# Tracing mutations in a minibinder against a KOW domain-containing protein

The target was a KOW domain-containing protein.

Target sequence: MNKLEYIPGDIVKIEYGKATGKIGFVTITFLRRKGCYSLVVFIGKGFQGSSKDDWIQTYNDEVSPIPLTTEILEKNGWVKEVMSRGVKNSHWVYTKPDIEEYGYFPIYIEKGIGDEFDVYPFTDNHDCKQIAYIKYVHQLQHILFGLGLNSEMEV

Starting binder sequence: MSREELRELAVAELKAESDRAAERLKDSPEAGFVSHTISVALNMLDEGDDESVEDAVNIFRQNVPQ

Predicted structure:
């Protein structure tokens, strides 16, 4: 049966029921029985003080992830910059400015092959290996959360 | 004890437990999440069947800090 894919905060699209097509974020996960995970998804505006109509109970396998795009990255404060790599290569990457202090955000993102994005540690060593290959918004949210960073996103 | 009486007891217990958790956590950083979680659980009780009560209990116990 399905493995739980999502955690609270993750952005998903509802695929079944009256709220089909609505996009929201997971607020609650719970296990009903072995292999059966339910989600509560907030689809309203303004989370605090929400009413019954602002959230939907659904299932882990009845939602879909949101494809990550360069437009979504830019909407969330990522900036396209040129980065030189190794001896002669330069290429476009996405970085996020640290507005509160001088310095750099701990990761940068490179558009990969197809619908993939490559996530790298932001360091002077250009030979660093990627942290992850991701396709979806919630996968980026997981990385940000794991690094102790603000993982809230807009789509 | 009948099935209905056991369900009513479980509902009453969940409501009391929810009131205590809300008071205990009212000044915590999690107060908003706790309030939302309790609201969802109590809303599920309105269906009145055993499955909905079980869902409400699962939501509360798996998501409200002790």

All structures and binding outcomes here were predicted by computation, and none was measured in an assay.

## Trial 1: F33L+H36R+E51D

In the starting design, the first baseline, binder F33 grazed target T27 and I28. Binder H36 hydrogen-bonded to target T27 and lay against I28, F47 and W55, while binder E51 formed a salt bridge with target R32. The variant's predicted grip was far looser. It could not be docked reliably, and the blame could not be divided among the mutations.

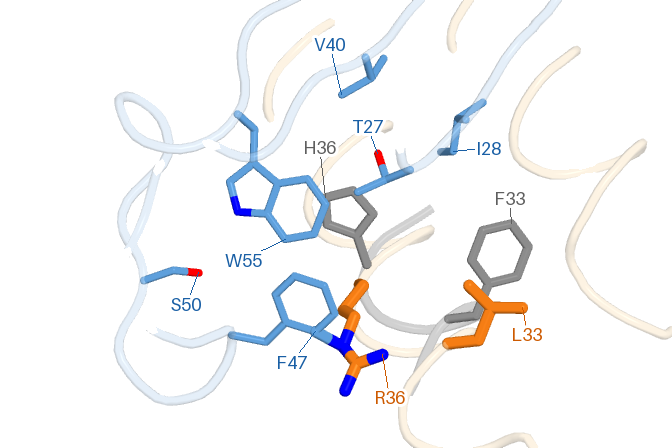
H36R and F33L near target T27, I28, F47 and W55, with old side chains gray, new ones orange and target residues blue. Here and below, any dashes link polar atoms that lie close in one sampled model; the description keeps to bonds found in a majority of the models.

## Trial 2: E51D+D55L+N63R

Binder E51 and D55 both paired with target R32, with D55 also resting on target F30. Binder N63 hydrogen-bonded to the target's T29 backbone. This variant was expected to bind much more weakly than the baseline, and its placement was uncertain. Shortening one acid, removing the other and adding a positive charge may have spoiled the pairing with the arginine.

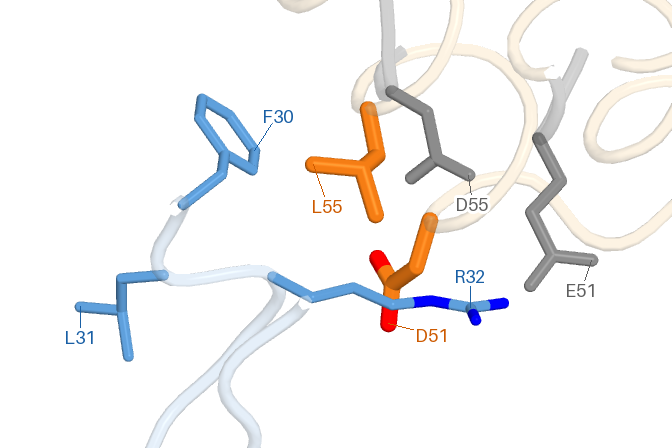
D55L and E51D beside target F30, L31 and R32.

## Trial 3: I59A

Binder I59, on helix 3, sat against target I28 and F30. Trimming it to alanine was a large predicted loss for binding. No dependable complex emerged, suggesting that this design needed the isoleucine to cover those hydrophobic strand residues.

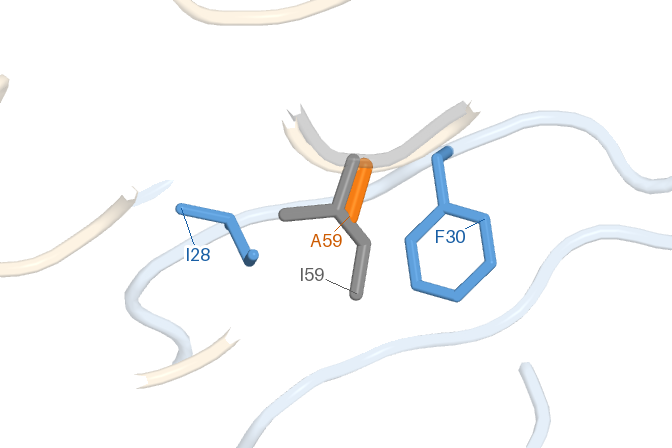
I59A with target I28 and F30.

## Trial 4: F33M+D55Y+N58Q

Binder F33 and N58 made only glancing contacts, the latter with target F30, L31 and R32, whereas binder D55 held a salt bridge to R32. In the model, the variant behaved as a severely compromised binder, with no settled position. Replacing the aspartate with a bulky, neutral ring was one plausible cause.

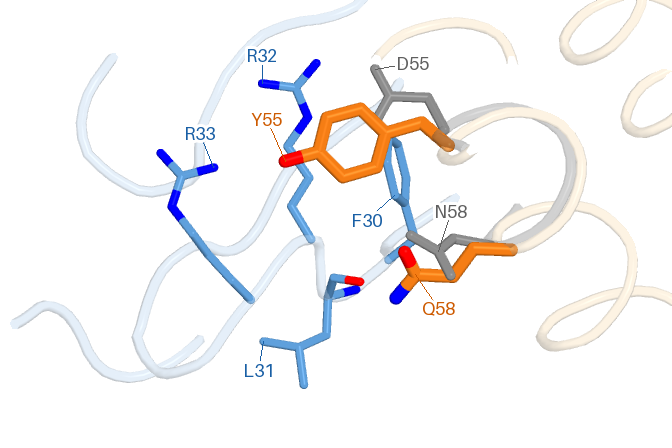
D55Y and N58Q, overlaid on the baseline pose, near target F30, L31, R32 and R33.

## Trial 5: M44V+D55E+I59L

Binder M44 reached target Q57, binder D55 met target F30 and R32, and binder I59 covered target I28 and F30. With these mutations in place, predicted binding fell steeply, leaving no trustworthy contacts. Each swap preserved charge or hydrophobic character, so length and branching probably mattered too.

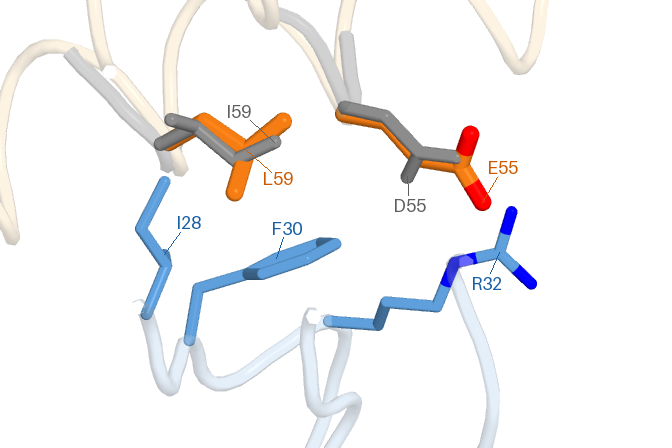
D55E and I59L, overlaid on the baseline pose, beside target I28, F30 and R32.

## Trial 6: V40A+M44G+N63M

Binder V40 nestled among the target's I28, V40 and W55. Binder M44 touched target Q57, and binder N63 bonded to the target's T29 backbone. The modelled grip became far looser, and the binder's location doubtful. Stripping hydrophobic surface from helix 2 while removing a hydrogen-bonding amide could account for that.

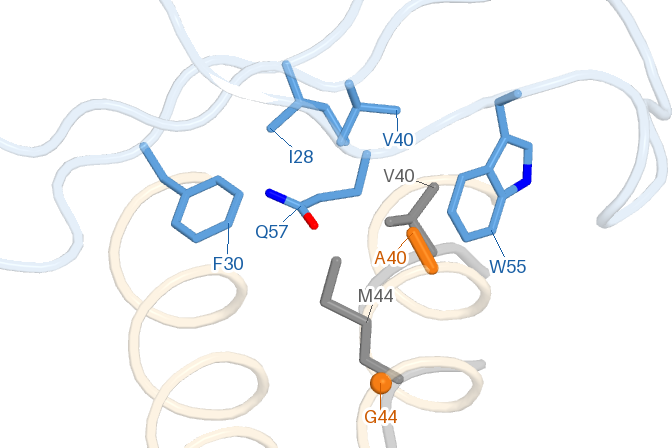
V40A and M44G, overlaid on the baseline pose, facing target I28, F30, V40, W55 and Q57.

## Trial 7: H36R

This mutation from trial 1 came alone, replacing the histidine that bonded to target T27 amid I28, F47 and W55. Binding was expected to be much weaker than the baseline's, and no convincing arrangement was found. A compact ring that can both hydrogen-bond and lie against aromatics probably suited this spot better than a long, charged chain.

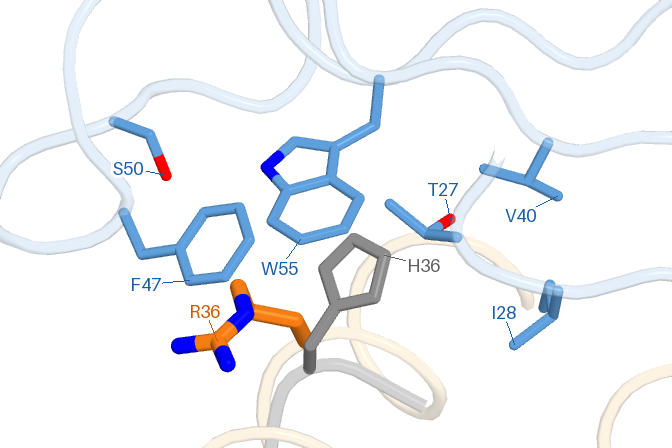
H36R among target T27, I28, F47 and W55.

## Trial 8: V40I+M44I+Q62A

Binder V40 faced the target's I28, V40 and W55, and binder M44 its Q57. Binder Q62 lay along target F30 and L31, hydrogen-bonding to the L31 backbone. The combination was a heavy computed loss for binding, without a credible docking. Alanine could not make that hydrogen bond, though poorly fitting isoleucines might also have contributed.

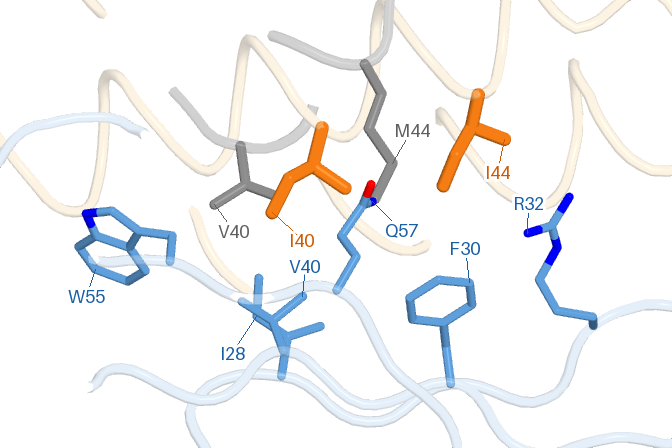
V40I and M44I near target I28, F30, V40, W55 and Q57.

## Trial 9: F33R+D55E+N58Q

Binder F33 skimmed target T27 and I28, while binder N58 skimmed F30 through R32 and binder D55 paired with R32. The variant behaved as a badly compromised binder in the prediction, its orientation unresolved. Every variant altering D55 had fared poorly, hinting that aspartate's reach mattered, but none had altered it alone.

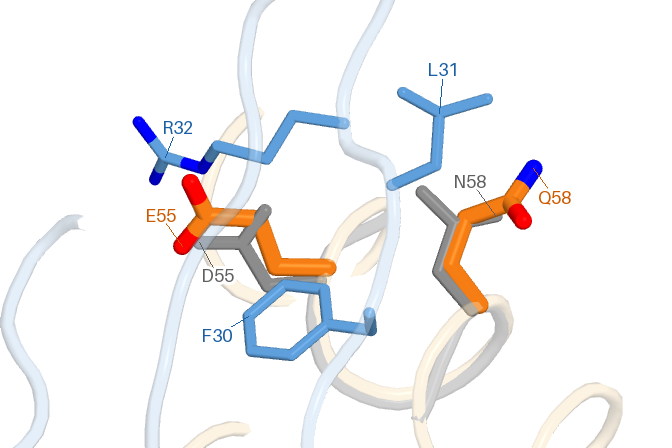
D55E and N58Q, overlaid on the baseline pose, near target F30, L31 and R32.

## Trial 10: G32P

Binder G32, in helix 2, had no consistent contact with the target. With proline in place, predicted binding rose, and G32P entered the baseline. The proline ring rested on target loop residues F47 and Q48, so it likely helped by adding nonpolar surface and perhaps by stiffening the start of the helix.

Other contacts shifted as well. Binder M44 moved from target Q57 to F30, binder E51 switched from target R32 to R33, and binder H36 left target I28.

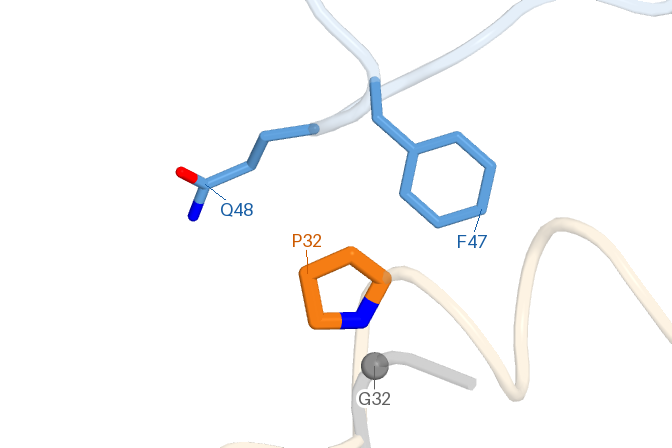
G32P beside target F47 and Q48.

## Trial 11: E51I

In the G32P baseline, binder E51 formed a salt bridge with target R33. The E51I variant's computed grip was far looser, with no reliable binding geometry. This single mutation suggested that the target's adjacent arginines needed an acidic partner here, which a hydrocarbon side chain could not supply.

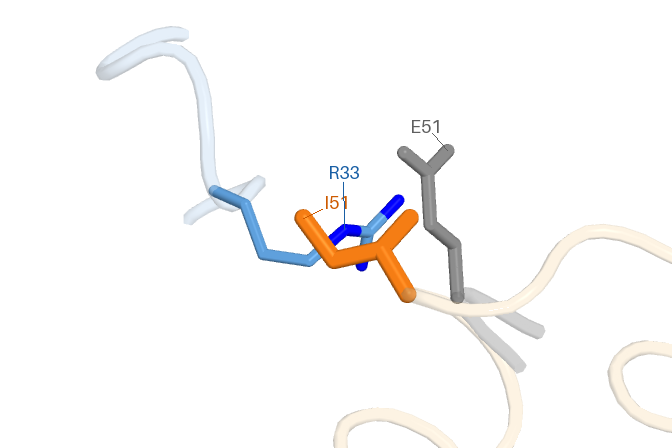
E51I, overlaid on the baseline pose, beside target R33.

## Trial 12: F33N

Binder F33 now leaned on target I28 and F47. The F33N variant was expected to bind about on par with the baseline, and was not kept. Asparagine only brushed F47, and binder P32 lost its loop contacts. However, binder H36, M44 and E51 regained target I28, Q57 and R32, respectively, which may have compensated for the missing ring.

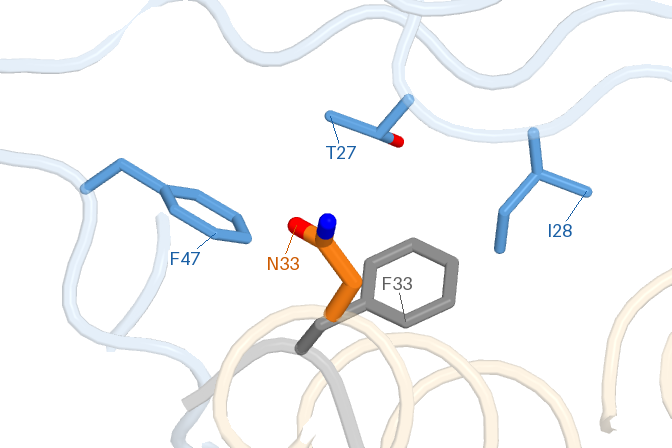
F33N with target T27, I28 and F47.

## Trial 13: N43Y

Binder N43 lay against target W55. N43Y was roughly binding-neutral in the prediction, so the baseline stood. Tyrosine touched both target W55 and K52, while contacts elsewhere were traded: binder Q62 gained target F30, for example, as binder M44 lost it. There was apparently room for a ring here, but little benefit.

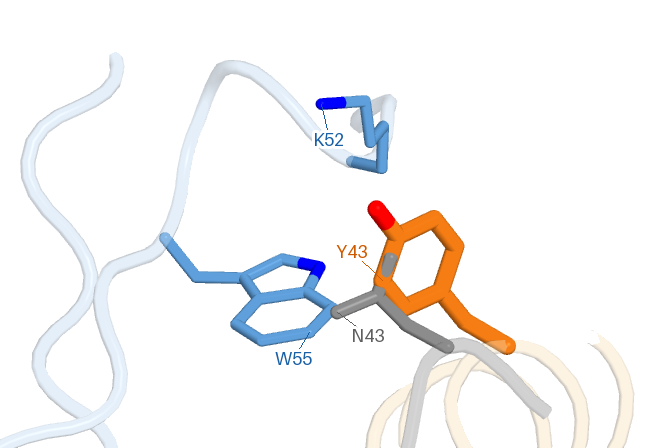
N43Y beside target K52 and W55.

## Trial 14: I59A

The mutation from trial 3 returned, now alongside P32, with binder I59 still contacting target I28 and F30. The variant behaved as an improved binder in the model and became the baseline, carrying G32P+I59A.

Alanine kept only the F30 contact. Binder Q62 gained target F30, binder M44 regained Q57 and binder E51 paired with R32 again, while binder P32 and F33 left target F47. The smaller side chain may have let helix 3 settle differently once proline supported the complex. The contacts did not fully explain the reversal, but G32P was the only sequence difference between the two trials.

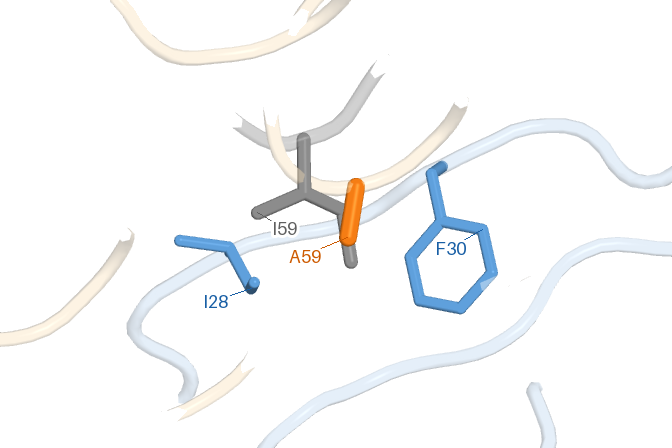
I59A with target I28 and F30.

## Trial 15: E51K+N58D+N63L

Binder E51 paired with target R32, and binder N58 lightly met target F30 through R33. Binder N63 touched target I28 and bonded to the T29 backbone. With the three mutations in place, predicted binding dropped sharply and the docking became unreliable. Lysine would likely repel the arginines, and leucine could not replace the amide's hydrogen bond, though neither effect was isolated.

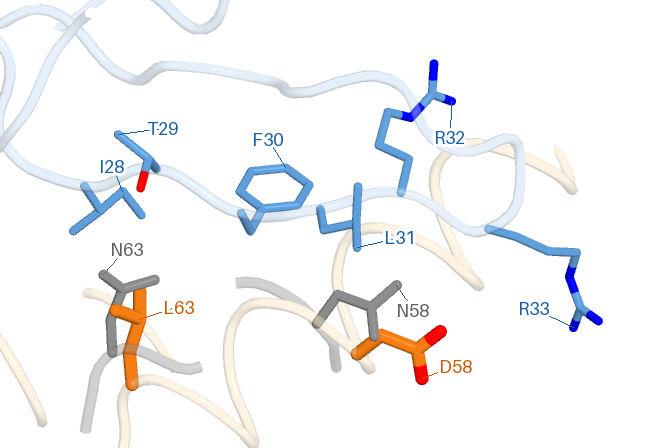
N63L and N58D, overlaid on the baseline pose, along target I28 through R33.

## Trial 16: R20E+L42S+N43G

Binder R20, in helix 1, and L42, in helix 2, had no lasting target contacts, while binder N43 rested on target W55. The variant's predicted grip was tighter, and all three mutations joined the baseline.

Binder E20 and S42 remained off the interface, but the G43 backbone hydrogen-bonded to target K52. Binder D55 gained a hydrogen bond to target Q57, and binder H36 exchanged target W55 for I28. Binder E54 lost a salt bridge to target R33, and binder N63 its contact with I28. Glycine may have opened access for the lysine, and the added negative charge may have suited this basic surface, but no single mutation could be credited.

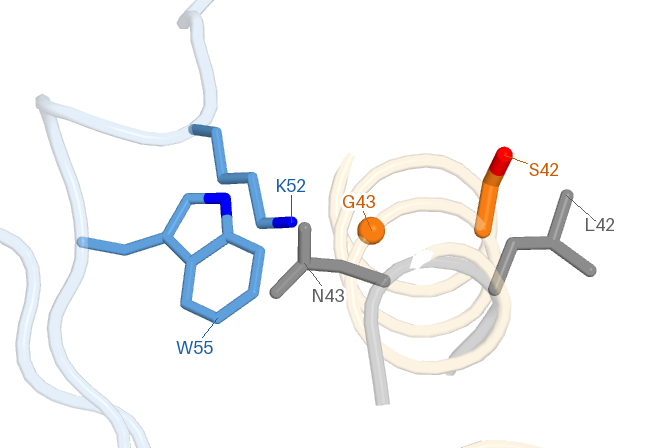
N43G and L42S, with target K52 and W55.

## Trial 17: N58W

Binder N58 now sat against target F30. The N58W variant was expected to bind far more weakly than the baseline, and could not be placed with confidence. Although tryptophan can stack with phenylalanine, it was probably too bulky for this position.

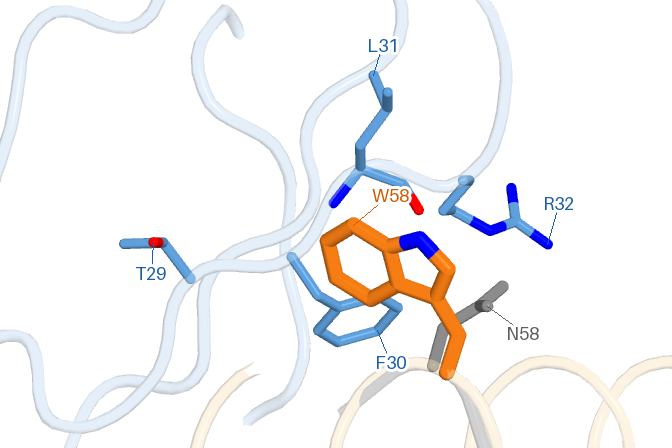
N58W, overlaid on the baseline pose, near target T29, F30, L31 and R32.

## The resulting design and the target's preferences

The best design came from trial 16 and carried R20E+G32P+L42S+N43G+I59A. Its predicted binding was far better than the starting design's, and its interface was modelled with confidence.

Final binder sequence: MSREELRELAVAELKAESDEAAERLKDSPEAPFVSHTISVASGMLDEGDDESVEDAVNAFRQNVPQ

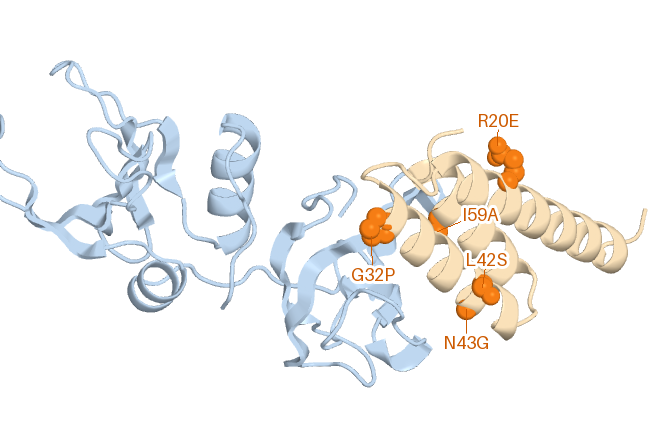
The whole final complex, with the target pale blue, the binder pale orange and side chains that differ from the start as orange spheres.

The predictions favored helices 2 and 3 laid across the target's T27 to R32 strand. On binder helix 2, they favored histidine at 36 for target T27, I28 and F47, and retained hydrophobic V40 against the target's I28, V40 and W55, with M44 reaching target F30 and Q57. Proline was preferred to glycine at 32, although its direct contacts did not persist. Binder positions 33 and 43 were more forgiving, and the final G43 backbone and E47 side chain both engaged target K52.

On binder helix 3, the predictions favored acids at 51 and 55 facing target R32, and amides at 62 and 63 bonding to the target's L31 and T29 backbone. The evidence for 55, 62 and 63, as for 40 and 44, came only from combined mutations. Modest side chains at binder 58 and 59 suited target F30, but alanine at 59 was favored only with P32 present.

The predictions argued against arginine at binder 36, a hydrophobic replacement for the acid at 51, and tryptophan at 58. They also cautioned against assuming that a mutation would behave alike in every background.